# A minibinder on the β-sheet of coenzyme PQQ synthesis protein D

The binder covers one face and an exposed edge of a small β-sheet in coenzyme PQQ synthesis protein D from unclassified Planctomycetota. Two helices of the 92-residue minibinder lie across the face, a short strand pairs with the edge, and the loop before that strand reaches the target's helices. All structures and effects here come from a prediction model, and real binding may differ.

Target: MVTSQTCLRLGDDVSFESMGNDQGSVILSLGSGYLYTCNDTTAAFLSELDGRRTVGAVVTALEARFAVERERLESDLLALAEELLAERIVAVVS

Starting design: MSKKEELKKVVREIAENAEEILEIRESGDESEEALERIRELKEEISKSLREFYKLLKELGLLEKFEKPSSSQISPVGRADKKGAKLFEEFLN

A model of the two together, with the target as the first chain:
Amino acid sequence: MVTSQTCLRLGDDVSFESMGNDQGSVILSLGSGYLYTCNDTTAAFLSELDGRRTVGAVVTALEARFAVERERLESDLLALAEELLAERIVAVVS
Amino acid sequence: MSKKEELKKVVREIAENAEEILEIRESGDESEEALERIRELKEEISKSLREFYKLLKELGLLEKFEKPSSSQISPVGRADKKGAKLFEEFLN
């Protein structure tokens, strides 16, 4: 479903507040109707979404921040992206 | 006001502002005034979300919303008046 070629953006009615590096954040999604907390990986992922980048480009941007192999980071971020789509926190660009 | 009471207040404020945005959306009003009001409400929600996270951290509550390793986001509750009331009861 989501691949490294998929472009994502923050959902239209989503409020996302990053608390800085190595910290989580809080999300309000009016689409799902829920408040969420999220870990620092999710906060970093969302902070890199500019409405134009593929998941692969986001993996490249984050690769230096996390001490894991690119392949593992990509797998984790693809799974995260599926979760965020299901909660309407992100949307596919197009 | 105690930090717990501040947290309850912040959750109510988020819920009220979120409900107003949804009411405007459902009305179909796309005037410049409606769009400006939504921007104002989103700005207030952003401020409230920062306070919400800060208070959760200060009260040691962030860990209560951690999920098993299979999920990286943790729902806290619904962002409406019913959800705010349930969250307040959880804090009591």

Each mutant is made from and compared with the parent, the best design so far. Substitutions are always in the binder.

## Helix 2 and the edge strand

Y53→W/I73→P/R78→H is predicted to diminish binding sharply, and the model cannot place the mutant reliably. In the parent, Y53 on helix 2 rests against target M19, G24, S25 and V26 and hydrogen bonds to the G24 backbone. On the strand, I73 sits among target Y36, C38, E83, L84 and E87, and R78 lies against target Y34. Tryptophan may fit poorly, and proline lacks the backbone NH a strand normally uses, but the effects cannot be separated.

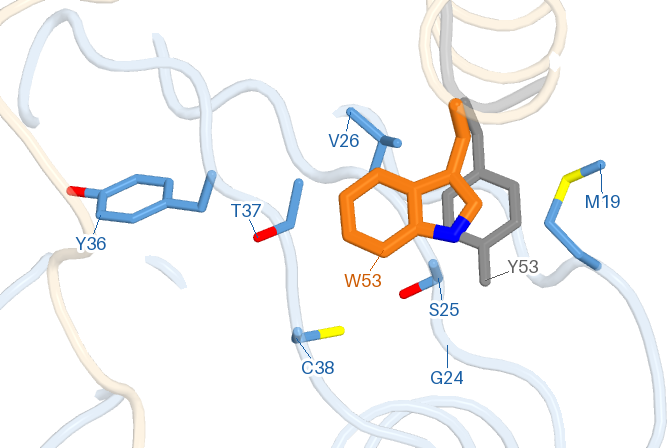
Y53→W laid onto the parent's pose near target M19, G24, S25 and V26, with the old side chain gray, the new one orange and target residues blue. Throughout, dashed lines are the polar contacts of just the one model drawn; some don't hold up in repeat predictions, and the text doesn't count them.

With Q72→T/A79→Q, predicted affinity is much lower and the pose is uncertain. These loop positions bracket the strand. Q72 hydrogen bonds to target N39 and, through backbone, to T42 and E83, while A79 pairs with the backbone of target G33. A branched threonine or a longer glutamine could disturb how the strand enters or leaves the sheet.

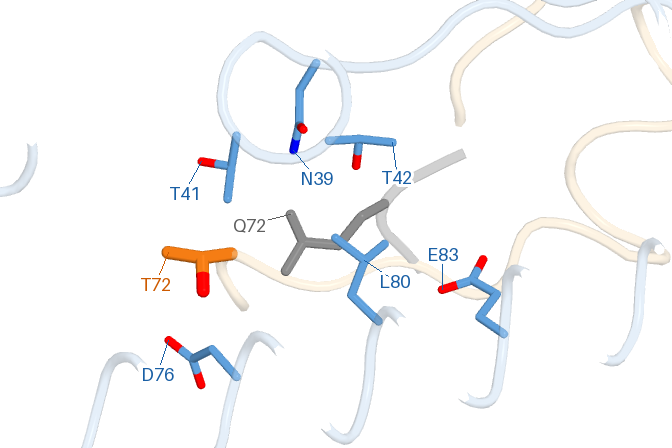
Q72→T laid onto the parent's pose beside target N39, T42 and E83.

R25→V/Y53→H/S74→A is expected to hurt badly, and no dependable complex emerges. Valine cannot keep the salt bridge from R25 on helix 1 to target D13, and histidine has less reach than Y53. S74 pairs with target T37 through its backbone, which alanine could in principle also do.

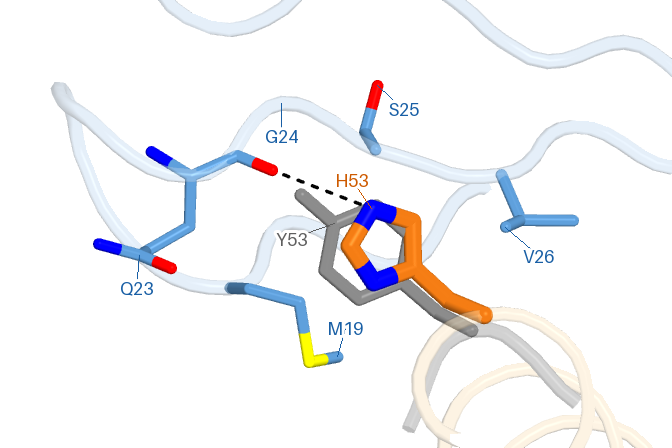
Y53→H beside target M19, G24, S25 and V26.

For K42→R/G77→I/R78→K, predicted affinity is higher. On helix 2, R42 trades the lysine's salt bridge with target D13 for a hydrogen bond to the target V14 backbone. I77 keeps the glycine's backbone pairing with target L35 and adds side-chain contact with it. K78 stays against target Y34, touches G33 and hydrogen bonds to the S32 backbone. Binder F52 also reaches target L35. Branched isoleucine suits a strand better than flexible glycine, which may contribute. All three substitutions enter the parent.

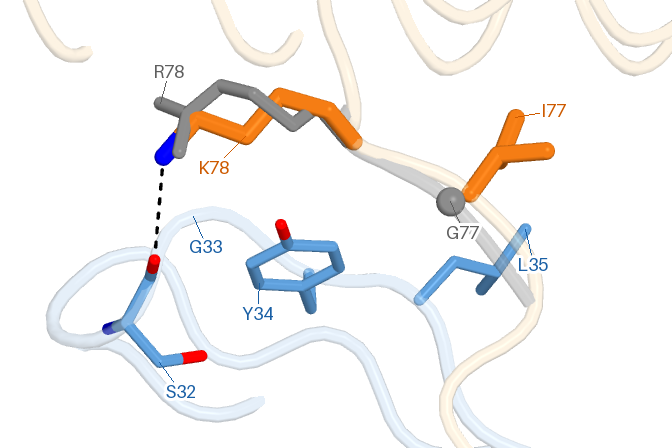
G77→I and R78→K along target S32, G33, Y34 and L35.

Predicted affinity increases with P75→N/I77→T. N75 lies against target Y34 and Y36 just as the proline did. T77 keeps the backbone pairing with target L35, but side-chain contact with L35 disappears at both T77 and binder F52, as does the K78 bond to target S32. The contacts do not explain the gain. Possibly the strand is more relaxed without proline, while threonine retains a strand-friendly branch. This mutant becomes the parent.

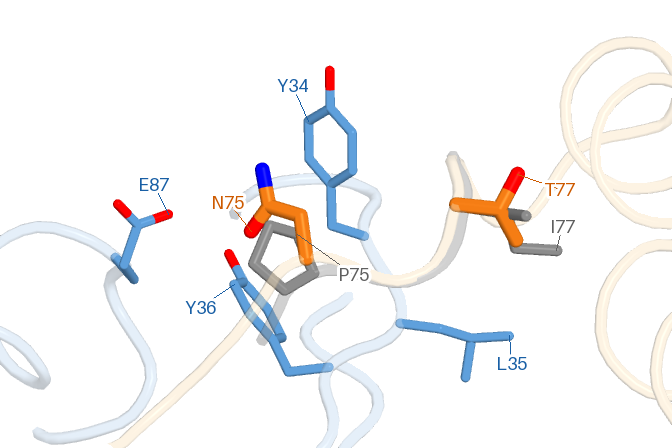
P75→N and I77→T beside target Y34, L35 and Y36.

R50→K/V76→N is predicted to diminish binding greatly, leaving the binder without a clear placement. In this parent, R50 on helix 2 hydrogen bonds to the target S18 backbone and leans on M19. V76 pairs with target L35 and nestles against L35, Y36 and T37. Lysine keeps the charge but has fewer hydrogen-bond donors, and polar asparagine may be a poor match for the valine's largely nonpolar surroundings.

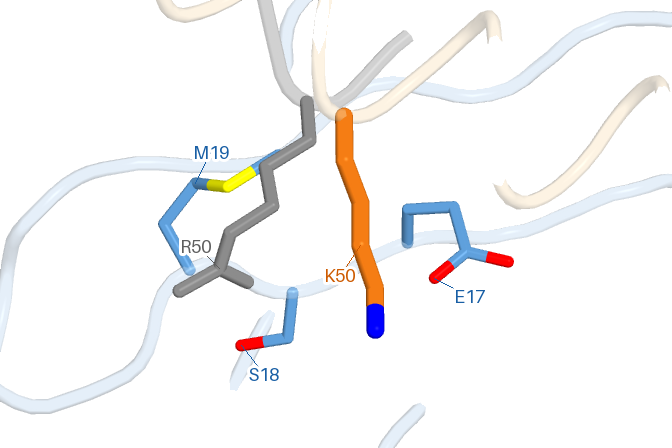
R50→K near target E17, S18 and M19.

Predicted affinity decreases steeply for Y53→L/S74→F. L53 touches the same target residues as the tyrosine but loses the hydrogen bond to G24. F74 gives up backbone pairing with target T37 and settles against target T41, T42, L73, D76, L77 and L80. The binder shifts, and its I14 and I21 on helix 1 lose target L35 and L30, respectively. The new nonpolar contacts seem not to repay the disturbed pairing and lost bond.

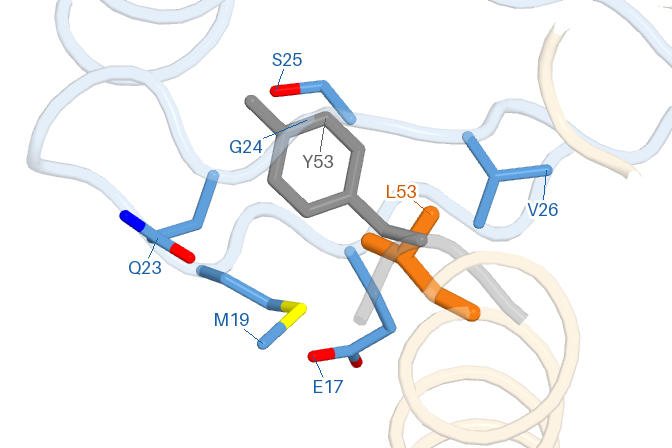
Y53→L against target M19, G24, S25 and V26.

S46→R/Q72→T is expected to hurt considerably, and the model settles on no trustworthy pose. S46 on helix 2 sits against target E17, where arginine offers a complementary charge but may be too large. Threonine again replaces Q72, which here bonds to target N39 and T42 and touches L80. Both mutants with T72 fare poorly, though neither tests it alone.

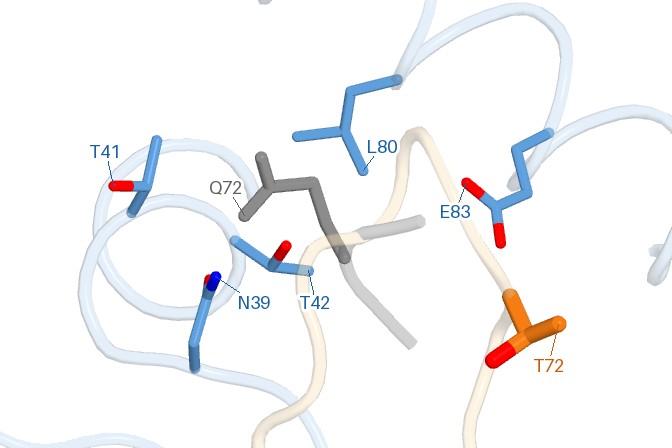
Q72→T laid onto the parent's pose near target N39, T42 and L80.

Y53→G/V76→T/A79→L has a far lower predicted affinity and no reliable pose. Glycine removes the ring that covers target M19 and V26 and tends to loosen a helix. Threonine keeps the shape of V76 but brings a hydroxyl toward target L35 and Y36. Leucine adds bulk where A79 pairs with target G33. Any of these could be responsible.

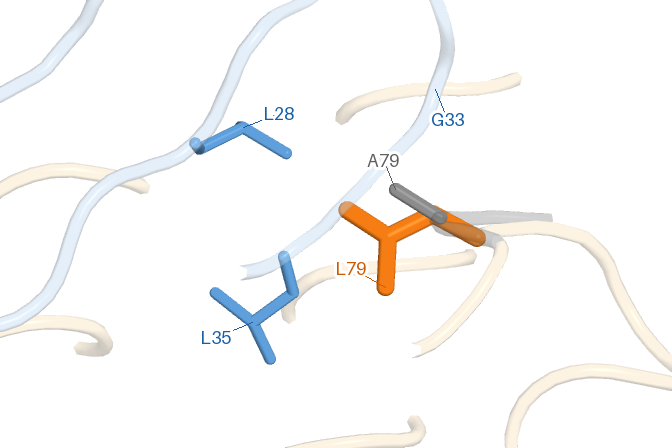
A79→L near target L28, G33 and L35.

R50→I/Y53→F is also predicted to diminish binding strongly, with the placement unresolved. Isoleucine cannot reproduce the R50 bond to the target S18 backbone. Phenylalanine keeps the ring of Y53 but lacks the hydroxyl that probably bonds to target G24. Hydrophobic bulk alone appears insufficient on this stretch of helix 2.

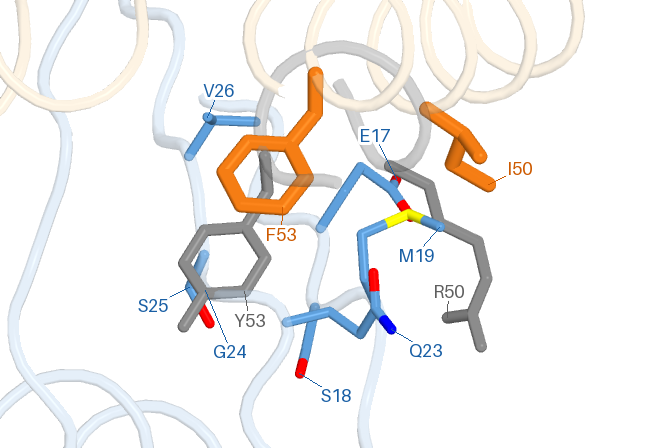
R50→I and Y53→F near target S18, M19, G24 and V26.

A large decrease in predicted affinity follows R42→L/Y53→Q/S74→F, again without a credible complex. Leucine has no side-chain donor for the target V14 backbone, glutamine lacks the broad face of Y53, and phenylalanine returns to the position that pairs with target T37. Every Y53 replacement so far belongs to a poor mutant, which suggests that ring and hydroxyl both matter, although other substitutions always accompany it.

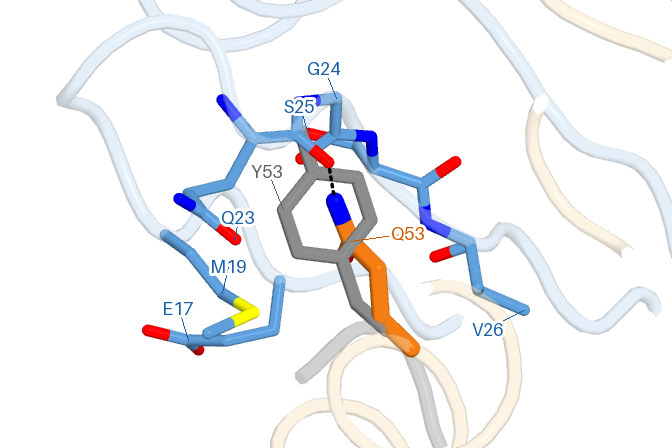
Y53→Q near target M19, G24, S25 and V26.

## The loop and the start of the strand

R12→K/S71→F is predicted to boost binding. Position 12 on helix 1 has no lasting target contact with either residue. In the loop, S71 had hydrogen bonded to target E83, whereas F71 lies in a pocket among the target's helices, lined by T41, F66, L73, D76, L77 and L80. Binder S70 gains backbone hydrogen bonds to target N39 and T41, while Q72 loses target L80 and I73 loses target E87.

Burial of the ring is the likely source of the gain, though it is not tested alone. F74 reached much the same patch earlier, but at the cost of its strand pairing, and position 71 seems to get there without that cost. Both substitutions are carried forward.

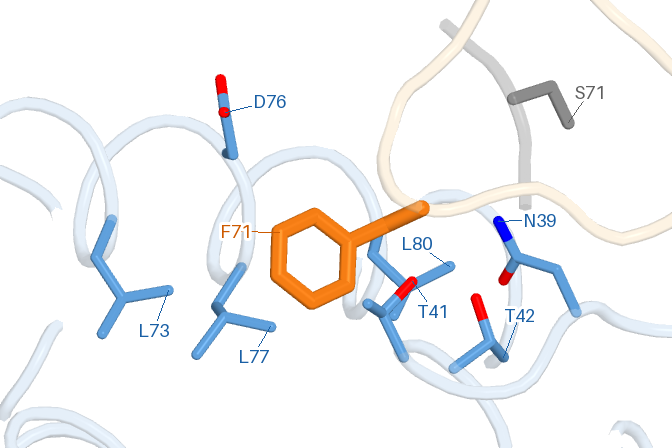
S71→F among target T41, L73, D76, L77 and L80, with the old binder laid onto the new pose.

With I73→N/K81→I, predicted affinity is much lower, and the model is unsure where the binder sits. I73 fits against target Y36, C38, E83, L84 and I89, a mostly nonpolar site that probably suits asparagine poorly, as the earlier proline may have suited it poorly too. K81 on helix 4 has no persistent target contact in the parent.

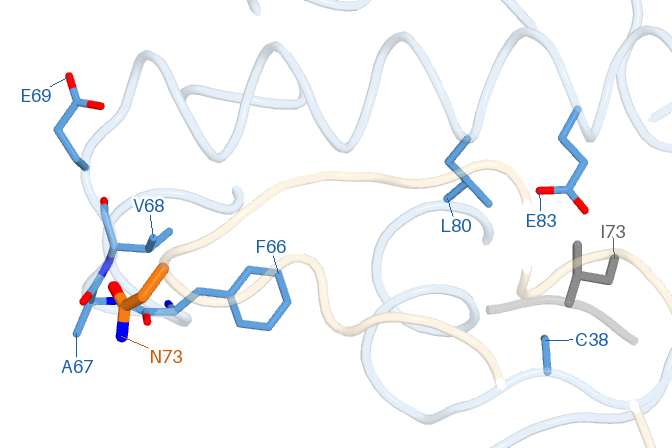
I73→N laid onto the parent's pose, with target C38, F66, L80 and E83 drawn.

## Helix 4 and the rim of the interface

K54→R/K82→Y is expected to hurt substantially. K54 on helix 2 touches target M19, and arginine loses that contact. Position 82 on helix 4 makes no stable target contact as lysine or tyrosine. So small a change in contacts does not explain so large a drop.

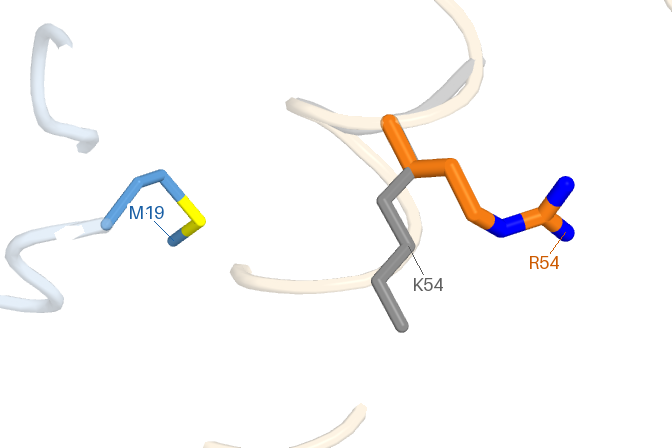
K54→R near target M19.

K54→R/S74→G/K82→Y likewise has a far lower predicted affinity than the parent. R54 again misses target M19. G74 loses the pairing with target T37 and only grazes N39, T41, T42 and L80, while Y82 now pairs with the target G33 backbone. The binder moves, S70 loses its bonds to target N39 and T41, and F71 loses T41. Since glycine is the only difference from the previous mutant, its flexibility plausibly lets the strand slip.

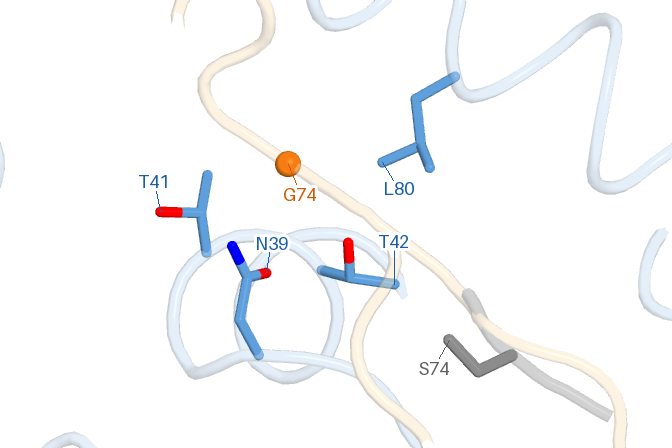
S74→G near target N39, T41, T42 and L80, with the old binder laid onto the new pose.

Predicted affinity decreases sharply with V76→L/D80→K/K82→Y, and no convincing pose remains. Leucine is nonpolar but longer than the valine that fits against target L35 and Y36. Neither D80, in the loop after the strand, nor K82 holds a target contact in the parent, so those substitutions may act through the binder's own shape or charge.

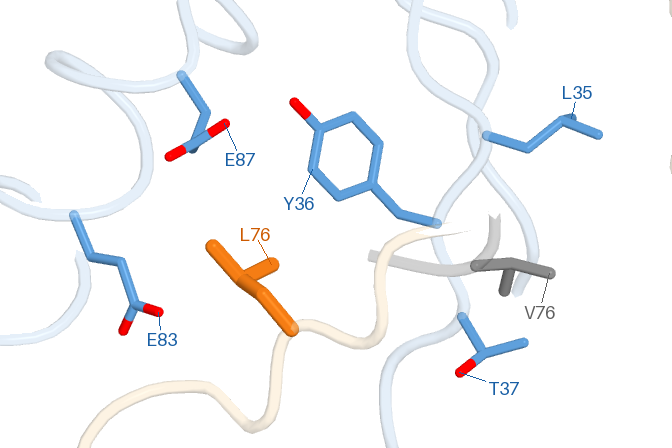
V76→L laid onto the parent's pose beside target L35, Y36 and T37.

K81→I/K82→Y is predicted to diminish binding markedly. Where the lysines had no lasting contacts, I81 meets target L28, G33 and L35 and pairs with the G33 backbone. Y82 touches target S32 and G33 and hydrogen bonds to the L30 backbone. At the other end of the strand, binder S70 and Q72 lose backbone bonds to target N39. Drawing helix 4 onto the target may pull the loop out of position.

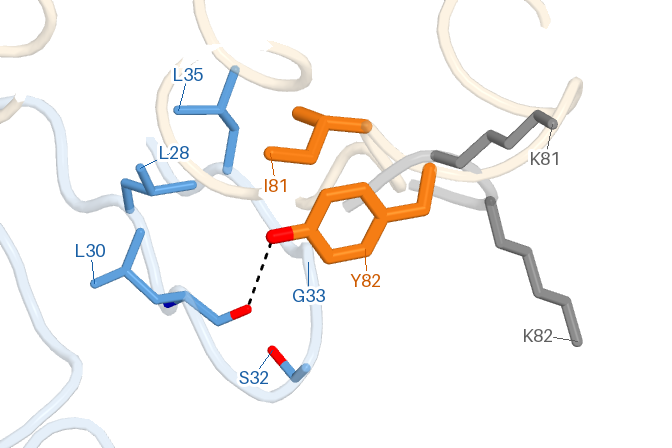
K81→I and K82→Y near target L28, L30, S32, G33 and L35, with the old binder laid onto the new pose.

For V76→L/K82→Y, predicted affinity is much lower. With D80 retained, the model does find a pose. L76 loses the backbone pairing with target L35 and lies against Y36, L84 and I89, while Y82 pairs with target G33. Binder K57 loses its hydrogen bond to target Q23, and S70 and F71 lose target T41. The strand appears to slide out of register. Y82 accompanies a large drop whether or not it touches the target, so leucine cannot take the blame alone.

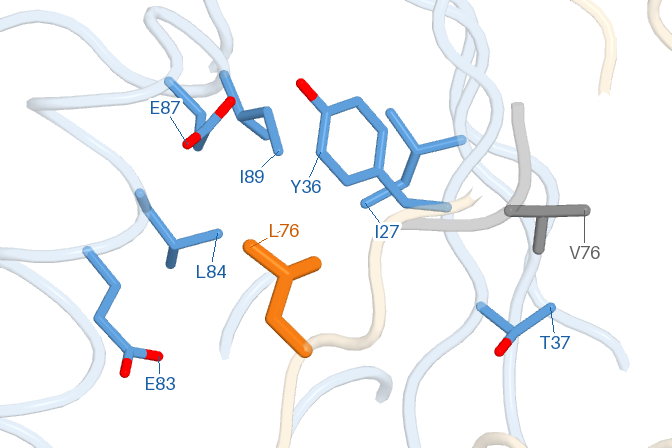
V76→L near target Y36, L84 and I89, with the old binder laid onto the new pose.

## The whole interface

The best design is the parent established by R12→K/S71→F. Relative to the start, it carries R12→K/K42→R/S71→F/P75→N/G77→T/R78→K. Its predicted affinity is far higher, and its interface is modelled with confidence.

Best design: MSKKEELKKVVKEIAENAEEILEIRESGDESEEALERIRELREEISKSLREFYKLLKELGLLEKFEKPSSFQISNVTKADKKGAKLFEEFLN

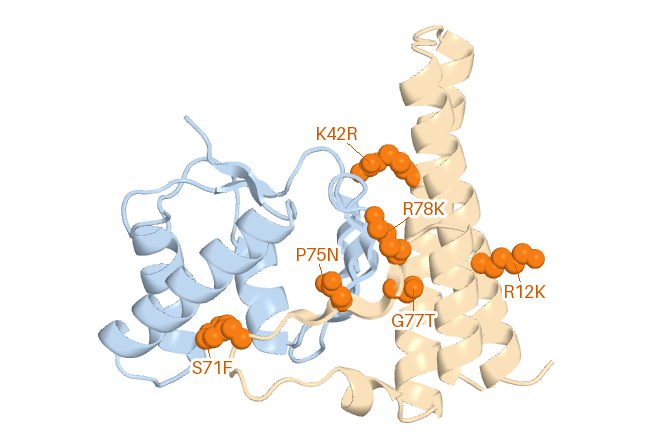
The final complex, with the target pale blue, the binder pale orange and side chains that differ from the start as orange spheres.

The predictions favor a binder strand that pairs in register with target G33, L35 and T37. Along it, they favor nonpolar I73 against target Y36, C38, L84 and I89, small S74, and compact, branched V76 against target L35 and Y36. Polar N75 and T77 are preferred as a pair to proline and isoleucine. In the preceding loop, aromatic F71 fills the pocket around target F66, L73, L77 and L80, with S70 and Q72 bonding to target N39.

On the sheet face, the favored binder puts nonpolar I21, L22, I45, L49 and F52 over target V26, L28 and L30. Polar partners surround them: R25 for target D13, R42 for the target V14 backbone, and S46 and R50 for target E17. Y53 supplies both a ring against target M19 and V26 and a hydrogen bond to G24.

Because substitutions come in groups, the cautions are inferences. The predictions argue against replacing Y53, Q72 or V76, putting proline or a polar residue at binder position 73, putting glycine or a bulky ring at 74, and swapping the lysines at 81 and 82 for large hydrophobic residues. New contacts appear to pay only when the strand and its loop stay seated.